Researcher: The target is the transcriptional regulator MraZ from Actinomycetota.

Target sequence: MFLGTTTRTVDDKGRVVLPKLFRGELAPSCVVTKGQDGNLLIYSQEGWNQRAAEVRAGHSRETSAGRRFRRLMFFGAASQQSMDGQGRLTVTPELRNHAGIECGEEVVVVGVDDEIEVWSASAFRSHVEEAENPSPGAEER

Starting minibinder: MDFLERNILRQARRPPPFDWMIRVIEGSGDPELAEAAKALARKHLGRIRNPESRRMAEAFIAS

Backbone model:
Amino acid sequence: MFLGTTTRTVDDKGRVVLPKLFRGELAPSCVVTKGQDGNLLIYSQEGWNQRAAEVRAGHSRETSAGRRFRRLMFFGAASQQSMDGQGRLTVTPELRNHAGIECGEEVVVVGVDDEIEVWSASAFRSHVEEAENPSPGAEER
Amino acid sequence: MDFLERNILRQARRPPPFDWMIRVIEGSGDPELAEAAKALARKHLGRIRNPESRRMAEAFIAS
């Protein structure tokens, strides 16, 4: 279970120091992937396995095309990683480009129960503003 | 709302380099997925206000 919000700086090699409270569940390995909101997602190995099983099973009323696309997006961007001796994970150039993250800039690391979210500071600010004033196209029903 | 349609609406709100969805679909070699995505992109084209994203969507639809 991951809880709390922390700000970190991305170093010159694209590495981010994870909060100490998150590290136990992320050892010996974890999975980093692209988030649909223009963020990054980090899973423990166990959390990834559970989420992957859900993606493979699908959901009712999902179109065939939607199911295939979801699987391509979920698995195609994912990479398994291990923290280094200082608790750092490497955010690859592809992942940084997706999330609008630059080396030397700040990111926001958010614990969301079974996921960790990583956002550029500006994207996170926009995300919070949207949550308070939801876009019409993002709502159910 | 289906995951494919939700993702297309999200791309409509983002400037490049957020053409990731189109690249994944084209790289898949899946013509049924490509046609479904083109139909949804066409349906929502009026919502794509970023000029570069709109050009990418139009090129994708025409391909």
């Amino acid at each position: 279970m991951f809880l709390g919000t922390t700000t970190r700086t991305v170093d010159d090699k694209g590495r981010v120091v994870l909060p100490k409270l998150f590290r136990g569940e992320l050892a010996p390995s974890c999975v980093v992937t692209k988030g649909q909101d223009g963020n990054l997602l980090i899973y423990s190995q166990e959390g990834w396995n559970q989420r992957a099983a859900e993606v493979r099973a699908g959901h009712s009323r999902e179109t065939s095309a939607g199911r295939r696309f979801r699987r391509l997006m979920f698995f195609g961007a994912a990479s398994q990683q291990s923290m280094d001796g200082q608790g750092r994970l490497t955010v690859t150039p592809e992942l940084r480009n997706h999330a609008g993250i630059e080396c030397g800039e700040e990111v926001v690391v958010v614990g969301v129960d079974d996921e960790i979210e990583v956002w550029s500071a500006s994207a996170f600010r926009s995300h919070v503003e949207e949550a308070e004033n939801p876009s019409p196209g993002a709502e159910e029903r | 709302m289906d995951f494919l349609e939700r993702n297309i609406l999200r791309q409509a709100r983002r400037p490049p380099p957020f053409d990731w969805m189109i690249r994944v679909i084209e790289g898949s070699g899946d013509p049924e997925l490509a046609e479904a995505a083109k139909a949804l992109a066409r349906k929502h084209l009026g919502r794509i206000r970023n000029p570069e994203s709109r050009r990418m969507a139009e090129a994708f639809i025409a391909s």

Modeller: All structures and binding effects here are computed predictions, not experimental measurements.

Researcher: What does R14->P do? This binder loop arginine rests against the target's D37.

Modeller: Predicted affinity falls, and the starting design stays. The mutant has no reliable placement on the target. Proline probably gives up the D37 contact while constraining the loop.

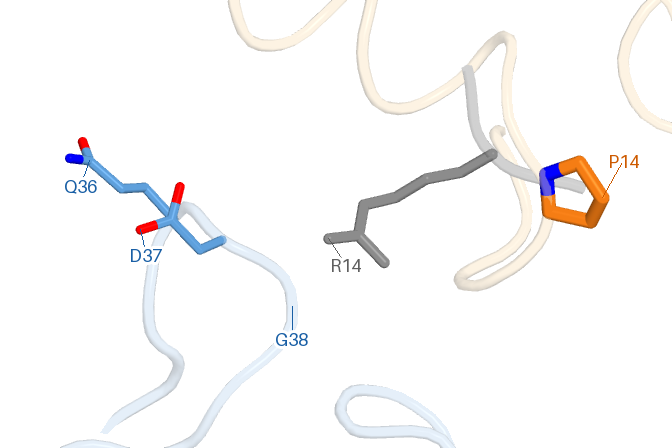
R14->P, with the old side chain in gray, the new one in orange and target residues Q36, D37 and G38 in blue. Only one of the repeated predictions is pictured each time, with dashes for its possible hydrogen bonds; the text counts only contacts that most of the models share.

Researcher: What about D2->E, P17->R and R47->E? The binder's D2, near its N-terminus, hydrogen-bonds to target T63; P17 in helix 2 and R47 in helix 3 make no consistent contact.

Modeller: The predicted effect is negative, with no dependable binding position. Glutamate may be too long for the T63 hydrogen bonds, though any of these changes could be responsible.

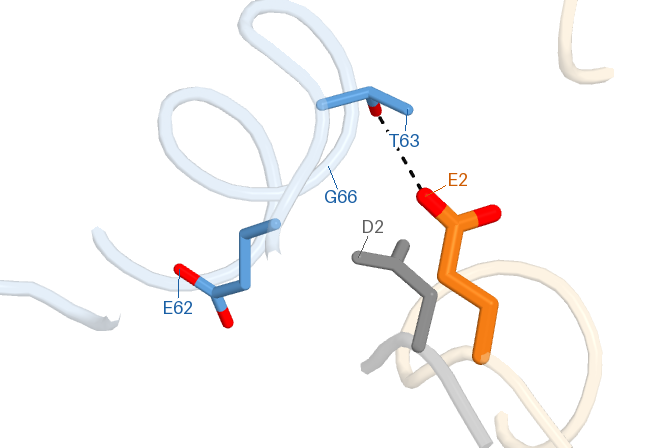
D2->E beside target residues E62, T63 and G66.

Researcher: And L4->F, R14->S and I25->Y? Binder L4 and I25, in helices 1 and 2, both touch target F69, while R14 meets target D37.

Modeller: The calculation disfavors this mutant and leaves its placement uncertain. Larger rings might crowd F69, or serine might be too short to reach D37.

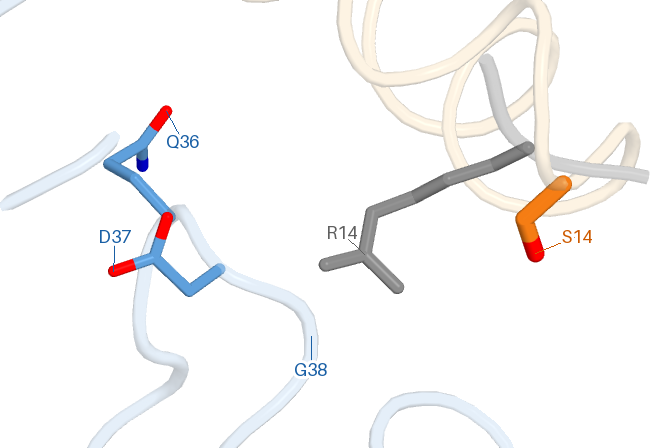
R14->S overlaid on the earlier pose, near target Q36, D37 and G38.

Researcher: Take L4->V, R13->N and V24->K. In binder helix 1, L4 touches target F69 and R13 forms a salt bridge with target E130. In helix 2, V24 lies against target L72 and M73.

Modeller: By the model, this is less likely to bind, and no clear complex emerges. Putting lysine's charge against a hydrophobic patch is one plausible cost, but the effects cannot be separated.

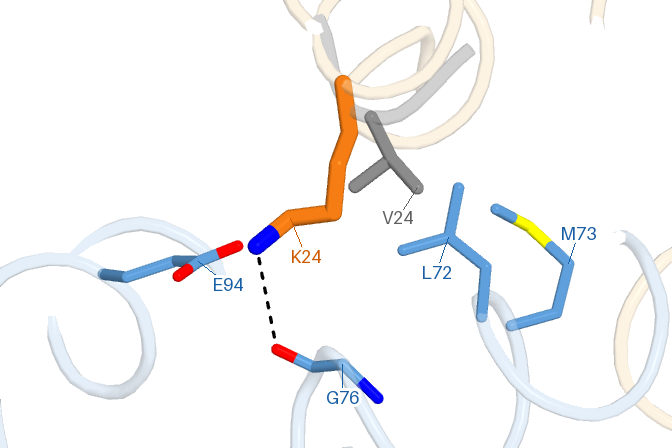
V24->K with target L72, M73, G76 and E94.

Researcher: What if R13->K comes alone, keeping a positive charge opposite target E130?

Modeller: It is inferior by the score, with no trustworthy pose. Charge alone seems insufficient; arginine's reach and broad hydrogen-bonding group may matter.

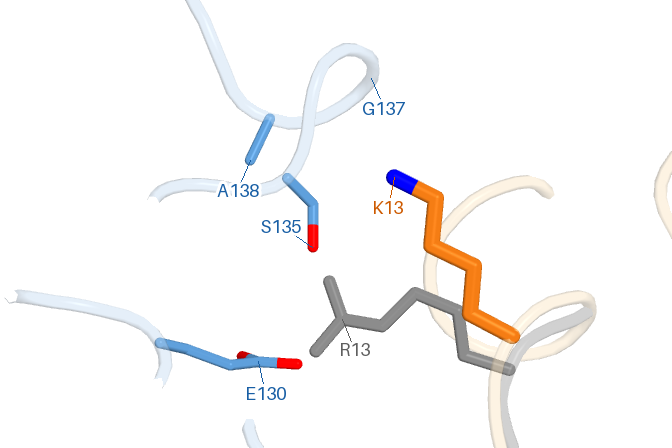
R13->K superimposed on the earlier pose, near target E130 and S135.

Researcher: How does R10->Q fare? This arginine in binder helix 1 pairs with target D37.

Modeller: Predicted affinity falls, and the binding geometry becomes uncertain. Glutamine can hydrogen-bond but cannot form a salt bridge, which suggests the charge pairing is useful.

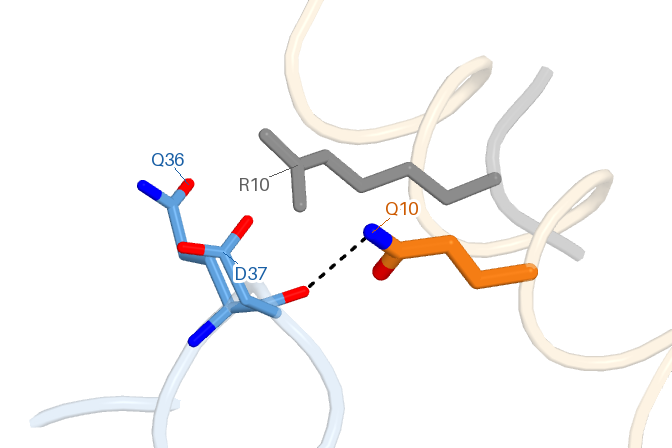
R10->Q next to target Q36 and D37.

Researcher: And S28->H, where binder helix 2 just grazes target L72?

Modeller: This change is disfavored by the calculation. There is no reliable pose, and so faint an original contact does little to explain the result.

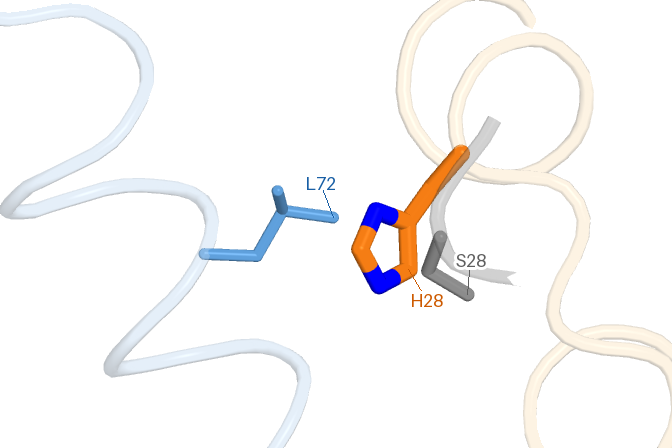
S28->H beside target L72.

Researcher: L33 in binder helix 3 sits against target A65 and F69. What happens with L33->W?

Modeller: The predicted effect is negative, so the starting sequence remains the best design so far. The mutant finds no convincing placement, perhaps because tryptophan is too bulky for the space leucine fills.

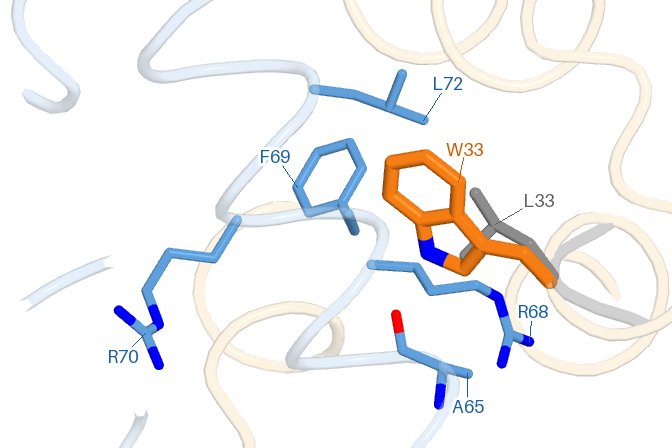
L33->W laid over the earlier pose, with target A65, R68 and F69.

Researcher: What about R14->Y, at the binder loop position touching target D37?

Modeller: Predicted affinity rises, and this becomes the best design so far. Tyrosine only brushes D37, but binder R13 gains a salt bridge to that residue and binder M21 meets target M73. The benefit may therefore be indirect, through how other side chains settle.

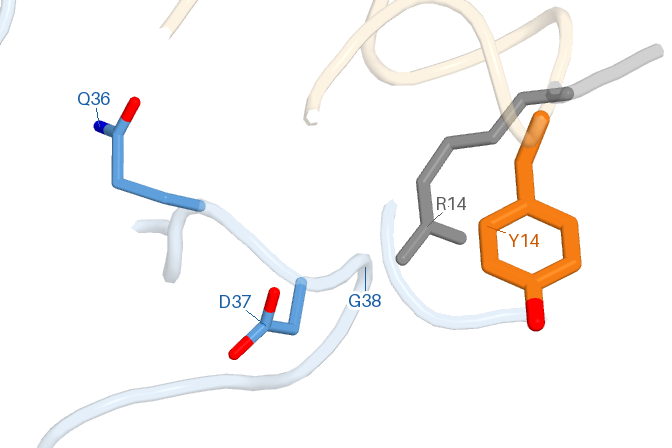
R14->Y near target Q36, D37 and G38.

Researcher: In that design, P17 in binder helix 2 leans on target H98. What does P17->A do?

Modeller: The calculation favors it, and it is kept. Alanine lightly touches target Q36, G38 and H98, while binder W20 gains contact with Q36. A small residue without proline's backbone constraint may let the helix seat more comfortably.

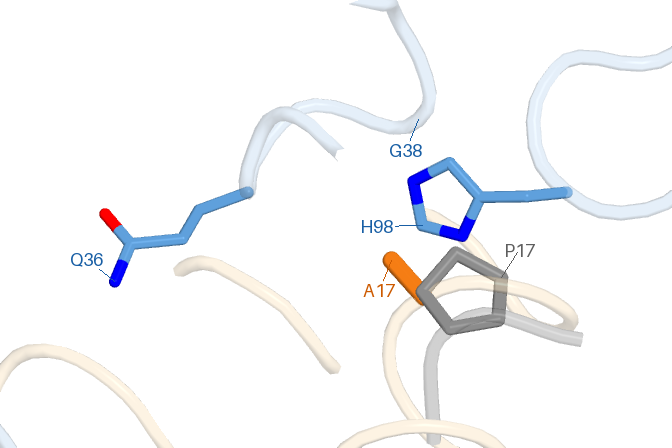
P17->A with target Q36, G38 and H98.

Researcher: And H44->N, at a position in binder helix 3 with no lasting target contact?

Modeller: Predicted affinity is essentially unchanged, and H44 stays. Asparagine makes no consistent contact either, which probably explains the indifference.

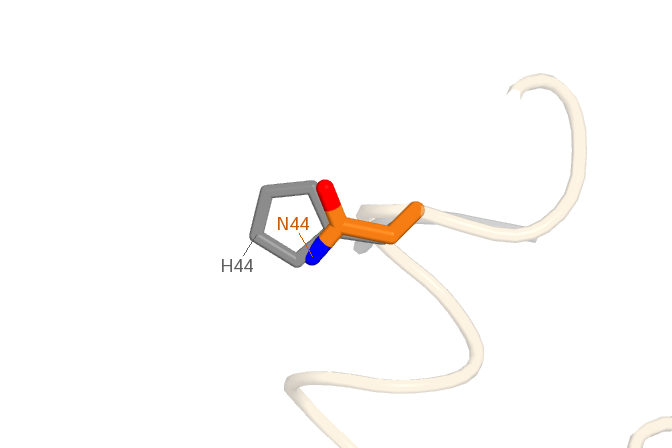
H44->N, with no target residue close enough to show.

Researcher: Consider N7->S, P16->N and W20->S. N7 in binder helix 1 hydrogen-bonds to target Q36 and touches F69. In helix 2, P16 meets target H98, and W20 covers target K34, Q36, M73, A77 and H98.

Modeller: The combination is superior by the score and carries forward. S7 lies against Q36 and F69, N16 meets target G100, and S20 hydrogen-bonds to K34 and H98. Binder Y14 now reaches target W119 and A123, and binder F3 reaches Q36, although V24 loses target M73. Trading a bulky ring for hydrogen bonds may improve the fit, but no single change can take the credit.

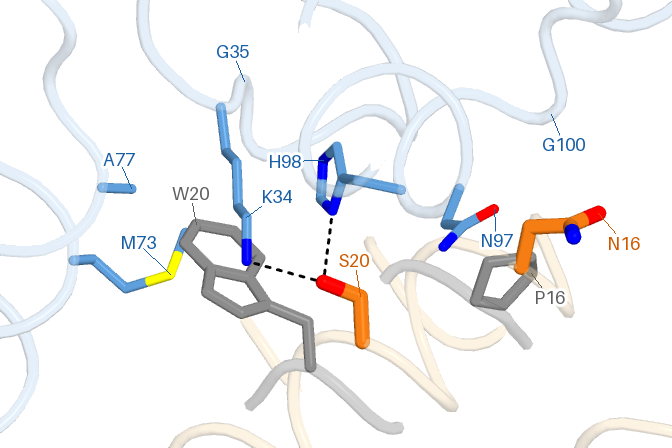
W20->S and P16->N among target K34, M73, H98 and G100.

Researcher: What of D30->N and E32->D? Both binder residues, in a loop and helix 3 respectively, form salt bridges with target R68.

Modeller: Predicted affinity falls sharply, and no credible pose remains. One change removes a charge and the other shortens an acidic side chain, so together they probably loosen the pairing with R68.

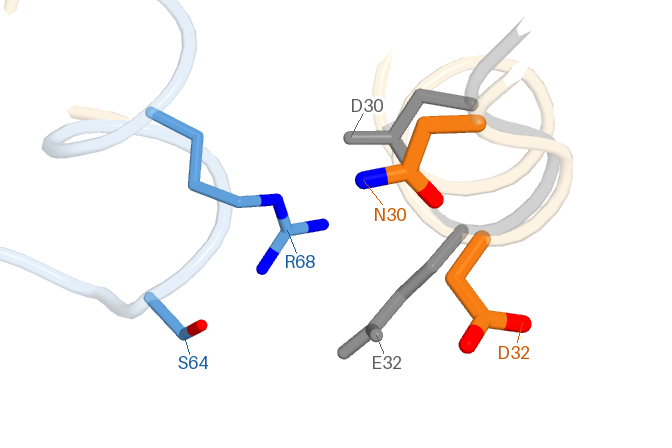
D30->N and E32->D overlaid on the earlier pose, near target S64 and R68.

Researcher: How about S7->D, A17->L and E32->Q? Binder S7 touches target Q36 and F69, A17 shares a backbone hydrogen bond with target H98, and E32 pairs with target R68.

Modeller: This mutant is far less likely to bind, by the model, and its placement is unresolved. A charge beside F69, crowding near H98 and a lost salt bridge could each contribute.

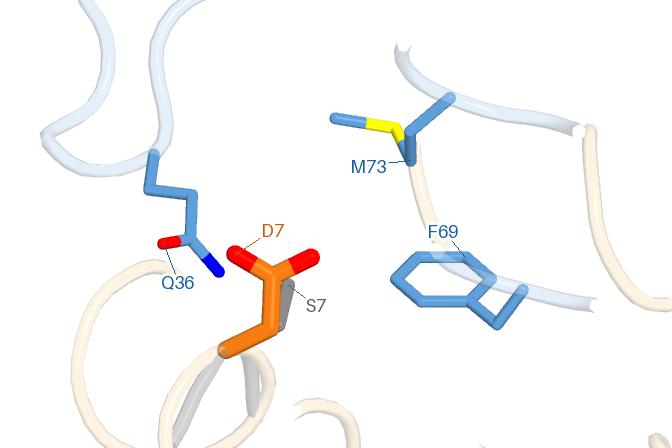
S7->D on the earlier pose, with target Q36, F69 and M73.

Researcher: And R6->T with Y14->N? R6 in binder helix 1 skims target Q36, while Y14 rests on target D37, G38, W119 and A123.

Modeller: The predicted effect is strongly negative, with no dependable pose. Losing the tyrosine's broad packing surface seems the likelier cause, though threonine may also hurt the helix.

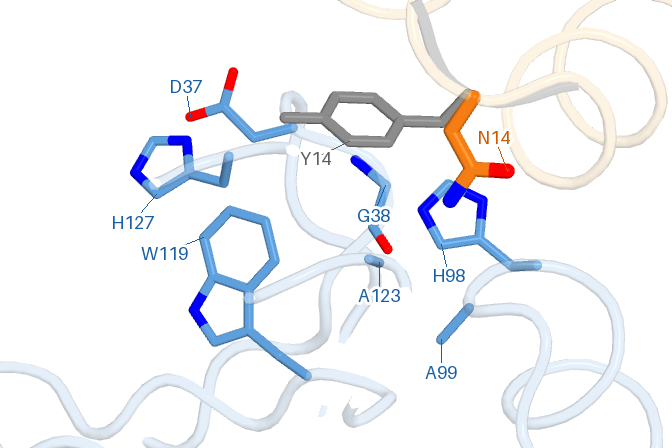
Y14->N superimposed on the earlier pose, near target D37, G38, W119 and A123.

Researcher: What do R6->E and V24->M do? Binder R6 grazes target Q36, and V24 touches target L72.

Modeller: Predicted affinity rises, and both join the best design so far. E6 still only skims Q36, whereas M24 reaches target K34, L72 and M73. Its longer, flexible nonpolar side chain plausibly fills this patch better, although the charge reversal could contribute.

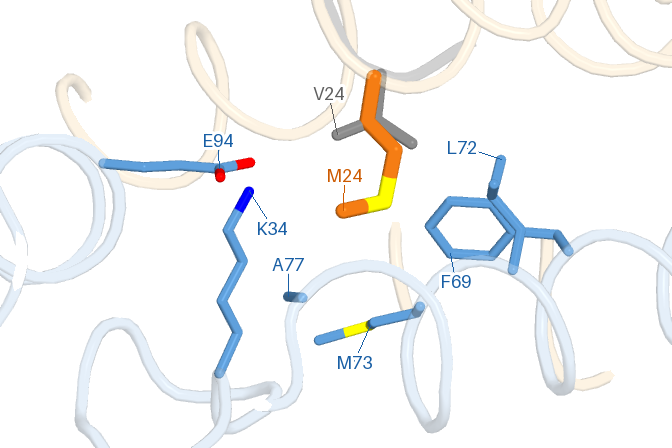
V24->M among target K34, F69, L72 and M73.

Researcher: Take F3->M and A17->K. F3 in binder helix 1 contacts target Q36, F69, R70 and M73; A17 sits against target H98 and bonds to its backbone.

Modeller: The pair is far inferior by the score. The binder shifts: M3 retains only R70, and K17 instead hydrogen-bonds to the backbone of target D37 and touches G38. Binder S7 and R10 lose hydrogen bonds to Q36. Both the missing ring and the longer residue at 17 could drive this displacement.

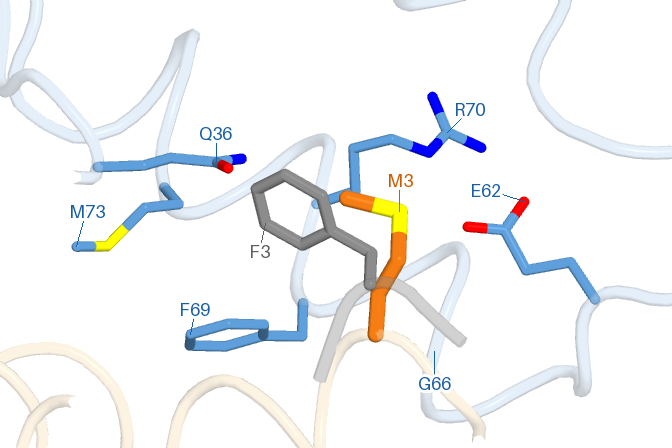
F3->M with target Q36, F69, R70 and M73.

Researcher: What about Q11->M, where binder helix 1 meets target Q36?

Modeller: The predicted effect is positive, and the change is retained. M11 keeps Q36 and adds target M73 and H98, while binder M24 gains target F69. Methionine probably suits this partly hydrophobic surface better than a polar amide does.

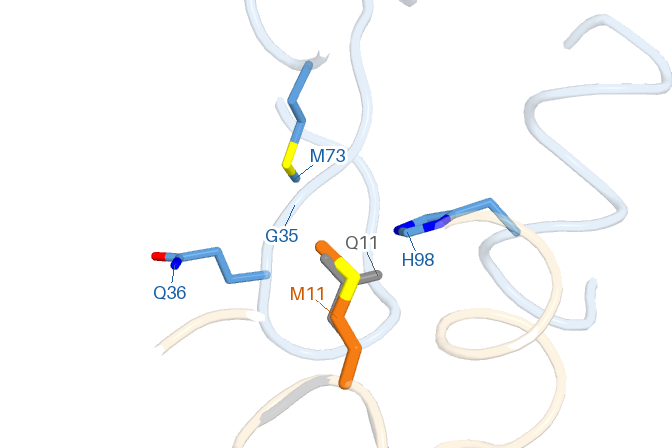
Q11->M beside target G35, Q36, M73 and H98.

Researcher: And A17->F alone, at the binder's backbone hydrogen bond to target H98?

Modeller: The calculation strongly disfavors it and yields no reliable complex. A large ring likely keeps the backbones apart, consistent with the losses in mutants carrying arginine, leucine or lysine here.

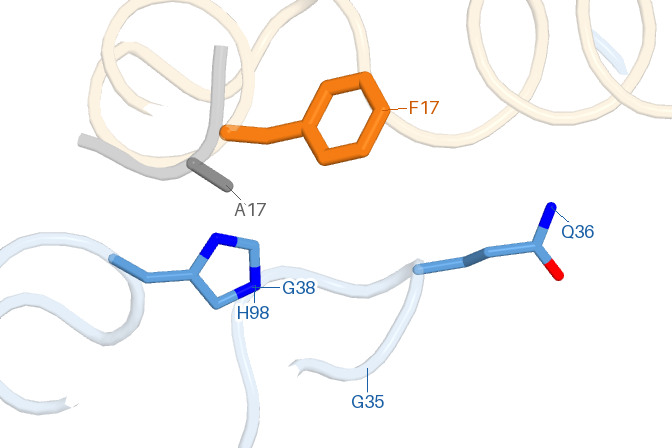
A17->F laid over the earlier pose, near target Q36, G38 and H98.

Researcher: Which design is best overall?

Modeller: The one combining R6->E, N7->S, Q11->M, R14->Y, P16->N, P17->A, W20->S and V24->M. It is far superior to the start by the score, and its interface is confidently predicted.

Final sequence: MDFLEESILRMARYPNAFDSMIRMIEGSGDPELAEAAKALARKHLGRIRNPESRRMAEAFIAS

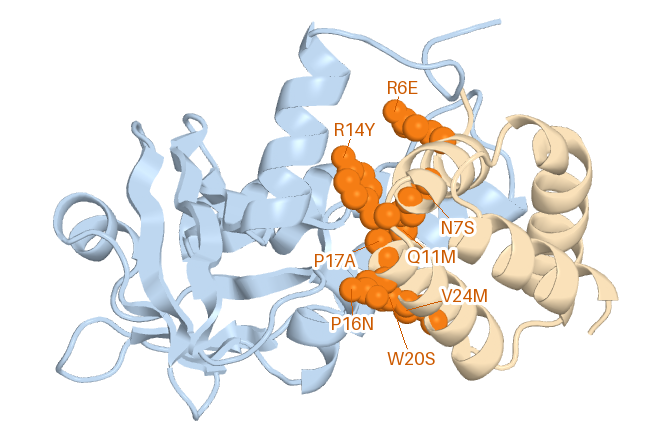
The final complex, with the target pale blue, the binder pale orange and side chains that differ from the start as orange spheres.

Researcher: What does this target want from a binder?

Modeller: The predictions favor a hydrophobic face around target F69 and M73, built from binder F3, L4, M11, M21, M24, I25 and L33. They also favor tyrosine at binder position 14, against target D37, G38 and A123, and a small residue at 17, whose backbone meets that of target H98.

Polar contacts complete the favored design. The binder's acidic D30 and E32 pair with target R68, and its R10 pairs with target D37, while R13 lies against target E130. Short binder side chains supply hydrogen bonds: D2 to target T63, S7 to target Q36, and S20 to target K34 and H98.

On the binder, the predictions argue against bulk at 17 or 33, proline at 14, histidine at 28, glutamine at 10 and lysine at 13. Less certainly, because the changes come in groups, they discourage a charge at 7 or 24, losing the rings at 3 or 14, and altering the acids that face target R68.